The target is a bacterial EthD domain-containing protein.

Target sequence: MFKVMSFLTKKDGMDTREFINYYENNHVPLIASIAPVPDGYKRNYIIKDNIQGEVGDYDVITEMTFSNREAYETWVAKMYAPDTGVIEDESRFLDRSKTKPHFIEEYKTDK

Starting nanobody, numbered sequentially along the chain: DVQLVESGGGLVQPGGSLRLSCAASGFIDRIYIMSWFRQAPGKEREFIGAINWRRGSAYYADSEKGRFTISRDNSKNTLYLQMNSLRPEDTAVYYCAALERDPDTGYIRYSYWGQGTLVTVSS

Computed backbone of the complex, before any changes:
């Protein structure tokens, strides 16, 4: 299992509902049409209504799970080919200055 | 900037083999992944496979049937595509491309493409 988490920021001037609607209804279907993420593709939208006078740097934590690193790198190599439209679509709703993936070694407590 | 030059294309009979080369020069430090694509007449560009430039791990499109092998030579900054058991449907222009990762933002894009090399599989 190879888990990747990206902390992403919405495009300046886009409100939160507009951002979620675009990501879920435009970007996610585009991604799924090109190469489905094996084992998982989750968007964890950050709830900011409990931030006392401060706005966090990130709006969503996007989680992807692949069978191994090679599966992730194959997905990246295919996804960002210019004829897929992914890069252009990202520019419509994301601040592309912060897109670095974080590779996750996950530990969890057994029940 | 990075320059990519493909070579090794040509006419080959069905069942034959051919090795394509892609020589990389310039500022290659930002290259994350090197990839092979092909485009047959009247068809969309098709991803074949890729290699992580630093680690040398190669990986292939799900549709690849194991006839092709991707490798690199670090001393020559050259990417290779070994094609075996060639069939007429492998006729296409073959392209190498470099996927960069921006060091400041982490943003990923294919910034550099070769001009392509034609492979024709015909008796």
């Amino acid at each position: 299992m190879f888990k990747v988490m990206s902390f992403l920021t919405k495009k300046d001037g886009m409100d939160t509902r507009e951002f979620i609607n675009y990501y879920e209804n435009n970007h996610v279907p585009l991604i799924a049409s090109i190469a489905p993420v094996p084992d998982g593709y989750k968007r964890n939208y950050i709830i900011k209504d409990n931030i006392q006078g401060e706005v966090g740097d990130y709006d969503v934590i996007t989680e992807m799970t692949f069978s191994n690193r090679e599966a992730y790198e194959t997905w990246v190599a295919k996804m960002y080919a210019p004829d897929t439209g992914v890069i252009e679509d990202e520019s419509r709703f994301l601040d592309r200055s912060k897109t670095k993936p974080h590779f996750i070694e996950e530990y969890k407590t057994d029940k | 900037d990075v320059q990519l030059v493909e070579s090794g294309g040509g006419l080959v009979q069905p069942g034959g083999s051919l090795r394509l080369s892609c020589a990389a020069s310039g500022f290659i430090d930002r290259i994350y992944i090197m990839s092979w694509f092909r485009q047959a007449p009247g068809k969309e560009r098709e991803f074949i496979g890729a290699i992580n430039w630093r680690r040398g791990s190669a990986y292939y499109a799900d549709s690849e049937k194991g006839r092709f092998t991707i490798s690199r030579d670090n001393s020559k900054n050259t990417l290779y595509l070994q094609m075996n058991s060639l069939r007429p449907e492998d006729t296409a222009v073959y392209y190498c491309a470099a996927l960069e990762r921006d060091p400041d933002t982490g943003y990923i894009r294919y910034s550099y493409w070769g001009q392509g090399t034609l492979v024709t599989v015909s008796s």

All structures and binding effects described here are computed predictions, not laboratory observations.

The binder's Arg55, in CDR2, forms a salt bridge with target Glu73 and lies against the like-charged target Arg69. What happens on changing Arg55 to Phe?

Prediction: The change is expected to destabilize the complex. Phe55 finds no lasting contact, and a backbone hydrogen bond between binder Thr105 and target Thr99 disappears. Losing the salt bridge probably outweighs both the relief of charge repulsion and new framework contacts with target Pro82 and Asp83.

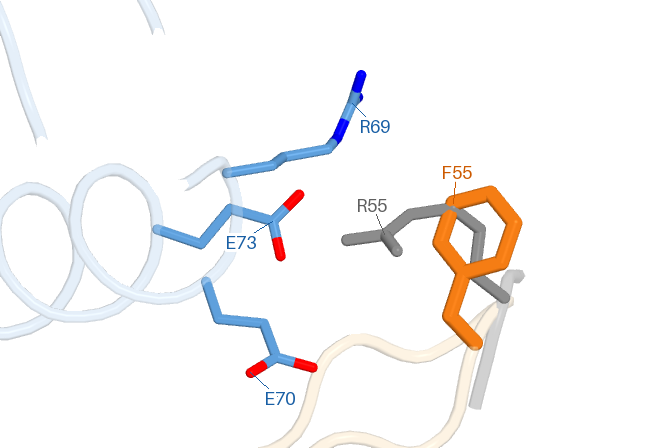
Arg55 (gray) to Phe (orange), with target Arg69, Glu70 and Glu73 in blue. These views use one predicted model apiece and draw its polar contacts as dashes; the description keeps to bonds found in a majority of the models.

Also in CDR2, Asn52 touches target Glu73 and hydrogen-bonds to it. How does Asn52 to Phe fare?

Prediction: Modelled binding stays about the same. Phe52 meets Glu73 without the hydrogen bond, and the binder shifts. New contacts, including binder Leu99 with target Tyr80, may offset losses such as binder Ile33 with Glu73.

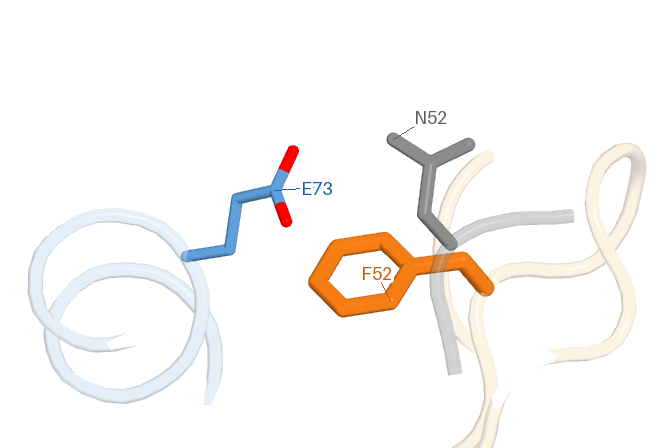
Asn52 to Phe, beside target Glu73.

In CDR3, Tyr107 rests against target Arg96 and forms a hydrogen bond with it. What does Tyr107 to Leu do?

Prediction: No real change in stability is computed. Leu107 still leans on Arg96, which suggests that the hydrogen bond is dispensable.

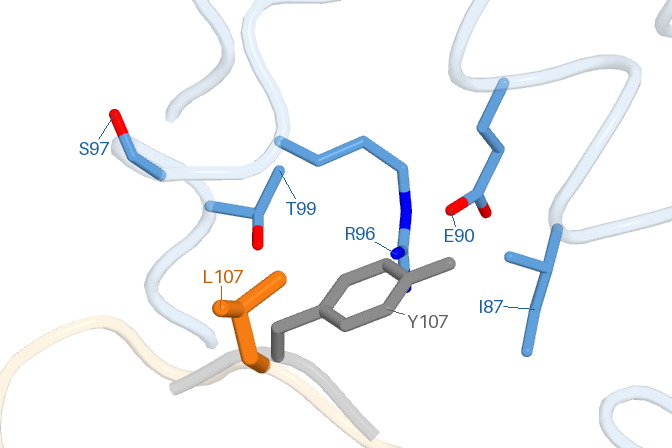
Tyr107 to Leu, with target Glu90, Arg96 and Thr99.

Tyr32 of CDR1 only grazes target Tyr72, Glu73 and Phe103. What follows from Tyr32 to Gly?

Prediction: This change is predicted to impair binding. Gly32 has no stable contact, binder Ile108 leaves target Val76, and the binder's Thr105 loses its backbone bond. Glycine's flexibility may loosen CDR1.

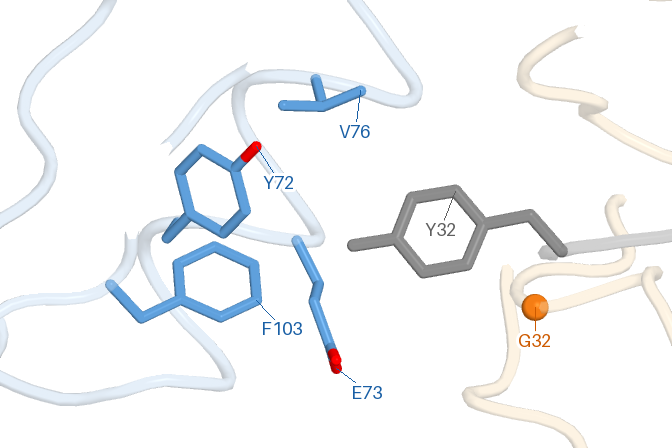
Tyr32 to Gly, near target Tyr72, Glu73, Val76 and Phe103.

Ile108 of CDR3 sits on a hydrophobic patch formed by target Val76 and Tyr80. What is the effect of Ile108 to Phe?

Prediction: The mutant is expected to bind much like the parent sequence. Phe108 covers the same two residues, although the backbone bond from binder Thr105 is lost. The patch seems to accept either a branched or an aromatic side chain.

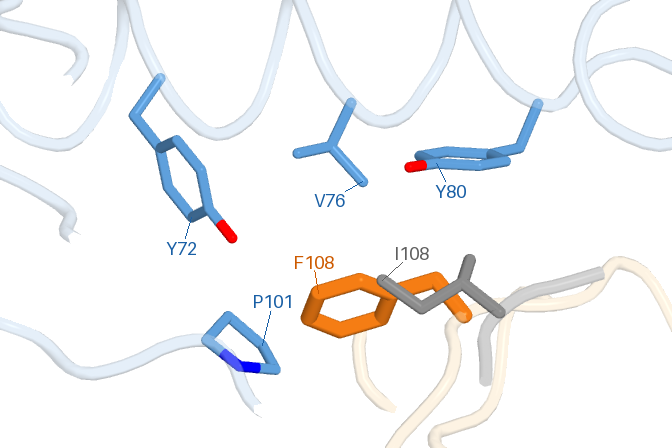
Ile108 to Phe, with target Tyr72, Val76, Tyr80 and Pro101.

Ile33 of CDR1 presses against target Glu73. How does the complex respond to Ile33 to Tyr?

Prediction: The change is predicted to destabilize it severely. No reliable binding pose emerges, so new contacts cannot be assigned. Tyrosine may be a poor match for the space that isoleucine fills.

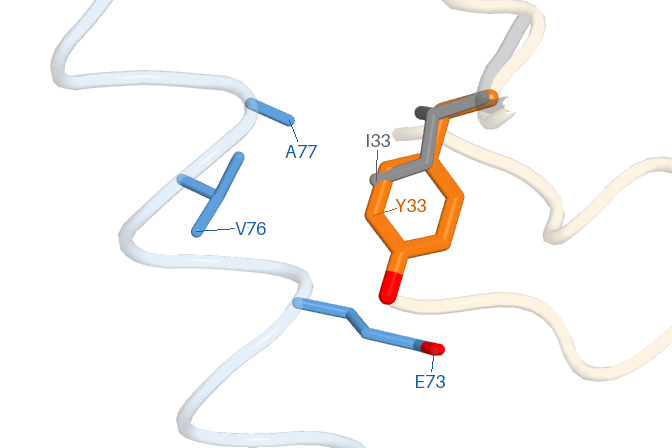
Ile33 to Tyr, laid onto the parent sequence's pose, with target Glu73, Val76 and Ala77.

Thr105 of CDR3 touches target Ser97 and pairs backbone to backbone with target Thr99. What comes of Thr105 to Lys?

Prediction: Computed binding is essentially unchanged. Lys105 merely brushes target Arg96 and Ser97, while the binder loses its Arg55 salt bridge and Tyr107 hydrogen bond. The contacts do not explain why this costs so little.

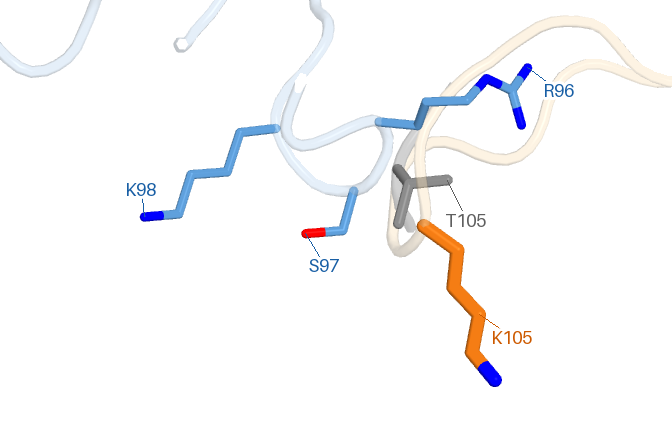
Thr105 to Lys, near target Arg96, Ser97 and Lys98.

Arg101 of CDR3 makes only glancing contact with target Tyr72 and Pro101. What if its charge is reversed by Arg101 to Glu?

Prediction: The modelled complex is about as stable as before. Glu101 holds no persistent contact, and binder Thr105 again loses its backbone bond. The sign of the charge here appears to matter little.

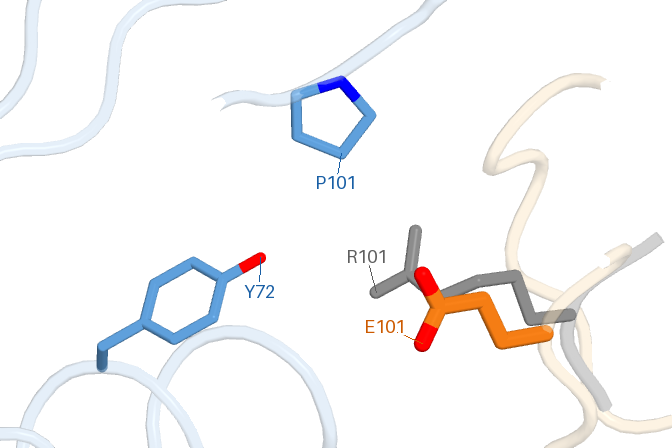
Arg101 to Glu, with target Tyr72 and Pro101.

What about Tyr32 to Thr, which replaces the CDR1 ring that skims target Tyr72, Glu73 and Phe103?

Prediction: Little effect on binding is expected. Thr32 makes no firm contact, binder Phe37 reaches target Pro82, and the backbone bond of binder Thr105 moves from target Thr99 to Ser97. The ring seems unnecessary, so glycine's penalty may come from having no side chain at all.

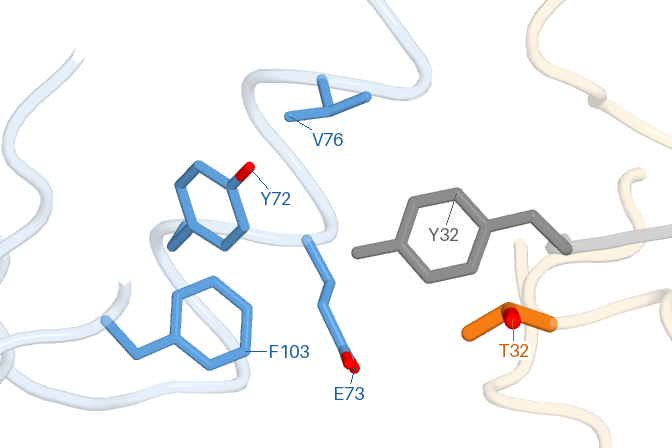
Tyr32 to Thr, near target Tyr72, Glu73, Val76 and Phe103.

Arg101 to Asp puts a short acidic side chain where the binder's arginine just reaches target Tyr72 and Pro101. What results?

Prediction: Modelled binding matches that of the parent sequence fairly closely. Like glutamate, Asp101 has no steady partner on the target, so its charge probably has little to offer.

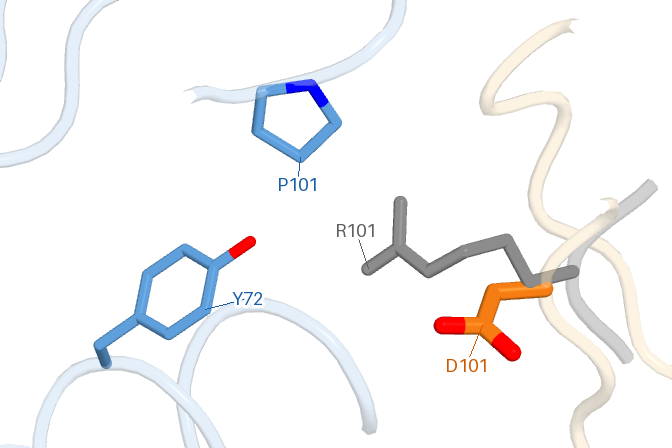
Arg101 to Asp, with target Tyr72 and Pro101.

Ile33 to Thr makes the CDR1 side chain lying against target Glu73 smaller and more polar. How does this mutant fare?

Prediction: The change is predicted to impair binding greatly, and the binder cannot be placed with confidence. Taken with the tyrosine mutant, this suggests that the position depends on isoleucine's size and nonpolar character.

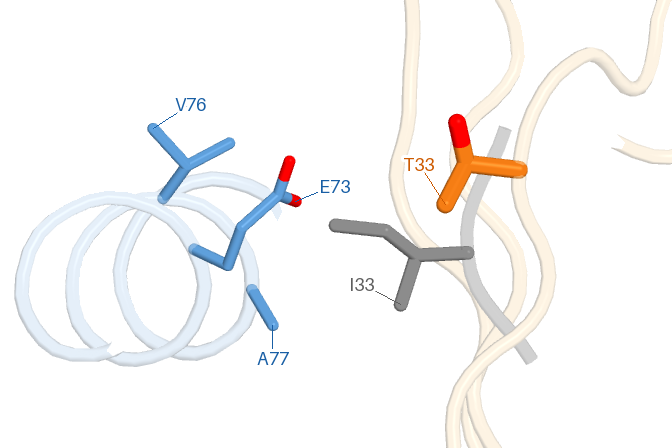
Ile33 to Thr, with target Glu73, Val76 and Ala77.

Arg101 to Gln removes the charge from the CDR3 residue that lightly touches target Tyr72 and Pro101. What is the effect?

Prediction: The change is predicted to stabilize the complex, and this mutant replaces the starting design as the parent sequence. Gln101 only grazes Pro101, so the contacts do not account for the gain. A neutral polar side chain may suit this spot better than either charge.

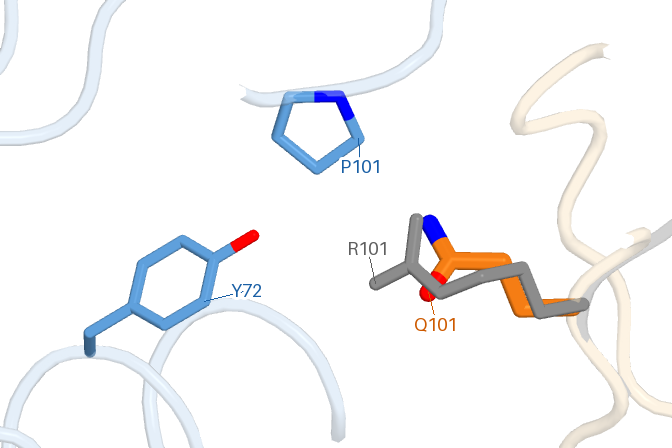
Arg101 to Gln, with target Tyr72 and Pro101.

The binder's Tyr107 still lies against target Arg96 and hydrogen-bonds to it. What does Tyr107 to Trp do?

Prediction: It is expected to improve binding, and Trp107 joins Gln101 in the parent sequence. Tryptophan rests on Arg96 without the hydrogen bond. Its broad ring plausibly offers the arginine more surface than leucine or tyrosine does, perhaps with a cation–π attraction.

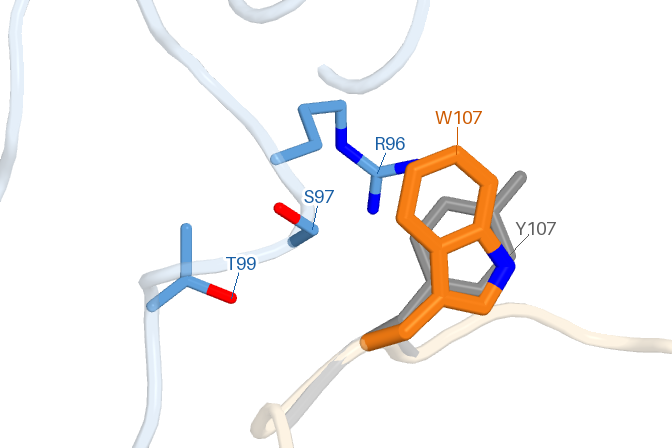
Tyr107 to Trp, with target Arg96, Ser97 and Thr99.

In this parent sequence, Thr105 touches target Ser97 and makes backbone hydrogen bonds with target Thr99 and Lys100. What follows from Thr105 to Glu?

Prediction: The change stabilizes the modelled complex and is carried forward. Glu105 only skims those three residues, and binder Tyr32 loses contacts it had formed with target Glu73. However, binder Arg45 gains a salt bridge to target Asp83, binder Ile33 reaches target Val76, and binder Phe47 moves from target Ala77 to Thr74. The benefit probably comes from this wider resettling.

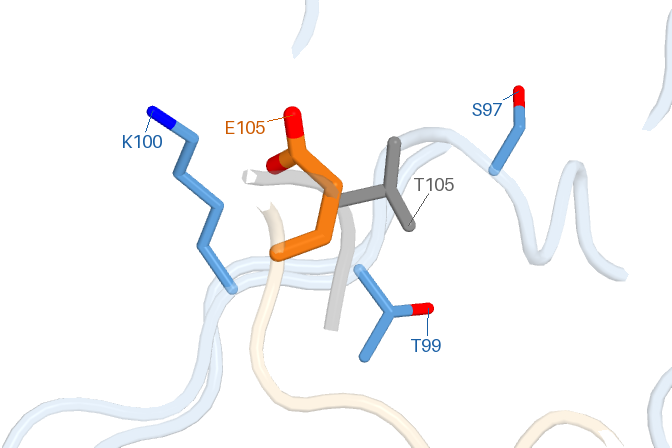
Thr105 to Glu, near target Ser97, Thr99 and Lys100.

Ser111 of CDR3 hydrogen-bonds to the backbone of target Tyr80 and sits against target Pro82. What happens with Ser111 to Phe?

Prediction: Binding is predicted to be sharply impaired. Phe111 contacts target Pro82 and Ile87, but its side chain cannot form the hydrogen bond, and binder Trp113 parts from target Ala81. The added nonpolar contact apparently cannot replace a small polar anchor.

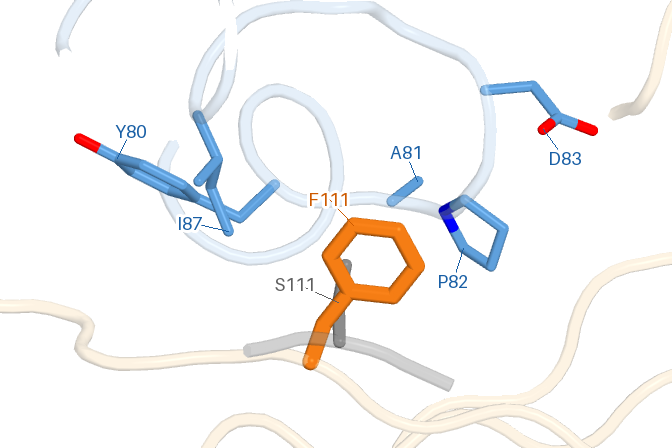
Ser111 to Phe, with target Tyr80, Ala81, Pro82 and Ile87.

The binder's Glu105 lightly brushes target Ser97, Thr99 and Lys100. What comes of Glu105 to Asp, which shortens it by one carbon?

Prediction: The change is predicted to destabilize the complex strongly, so glutamate stays. Asp105 restores threonine's contact with Ser97 and both backbone bonds, while the binder's Arg45 salt bridge and its Ile33 contact with target Val76 vanish. Negative charge alone seems insufficient, and since lysine earlier gave no gain, length and charge may both matter.

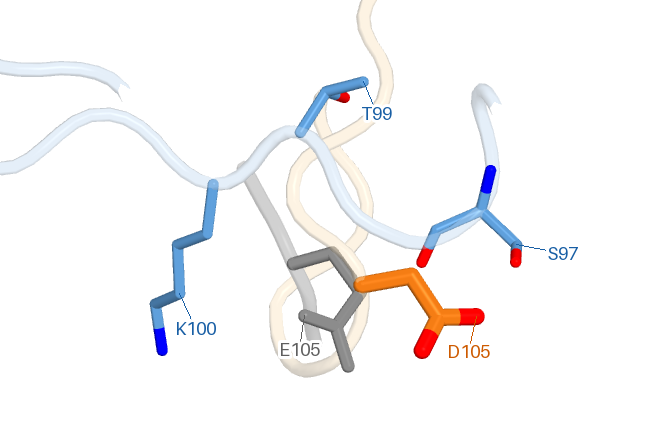
Glu105 to Asp, near target Ser97, Thr99 and Lys100.

The best design combines Arg101 to Gln, Thr105 to Glu and Tyr107 to Trp, and is predicted to bind far better than the starting nanobody, with a confidently modelled interface.

Final sequence: DVQLVESGGGLVQPGGSLRLSCAASGFIDRIYIMSWFRQAPGKEREFIGAINWRRGSAYYADSEKGRFTISRDNSKNTLYLQMNSLRPEDTAVYYCAALEQDPDEGWIRYSYWGQGTLVTVSS

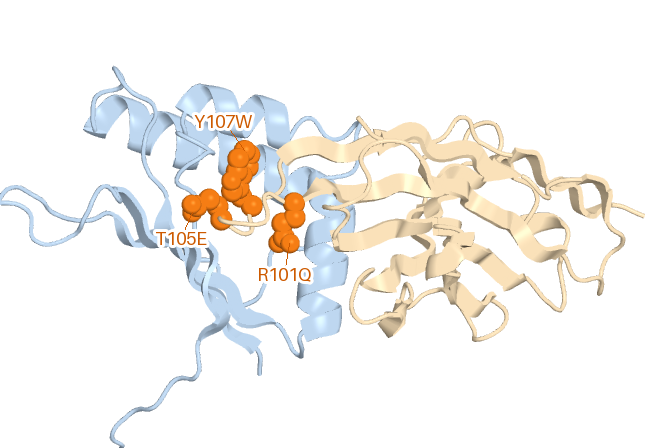
The final complex, with the target pale blue, the binder pale orange and the changed side chains as orange spheres.

What does this target want from a binder?

Around the target's helical Glu73, the predictions favor isoleucine at binder position 33 and a salt-bridging Arg55, supported by hydrogen bonds from Tyr59 and the more replaceable Asn52. The target's Val76 and Tyr80 call for hydrophobic partners, supplied by binder Leu99 and either isoleucine or phenylalanine at 108. Along target Tyr80 to Asp83, the favored arrangement is a small hydrogen-bonding Ser111, with framework Phe37 and Trp113 providing nonpolar contact and Arg45 pairing with Asp83.

Facing the target's stretch from Arg96 to Pro101, the predictions prefer a broad aromatic ring at binder position 107, neutral glutamine at 101 and glutamate at 105, even though the last two hardly touch the target. They disfavor tyrosine or threonine at 33, glycine at 32, phenylalanine at 55 or 111, and aspartate at 105.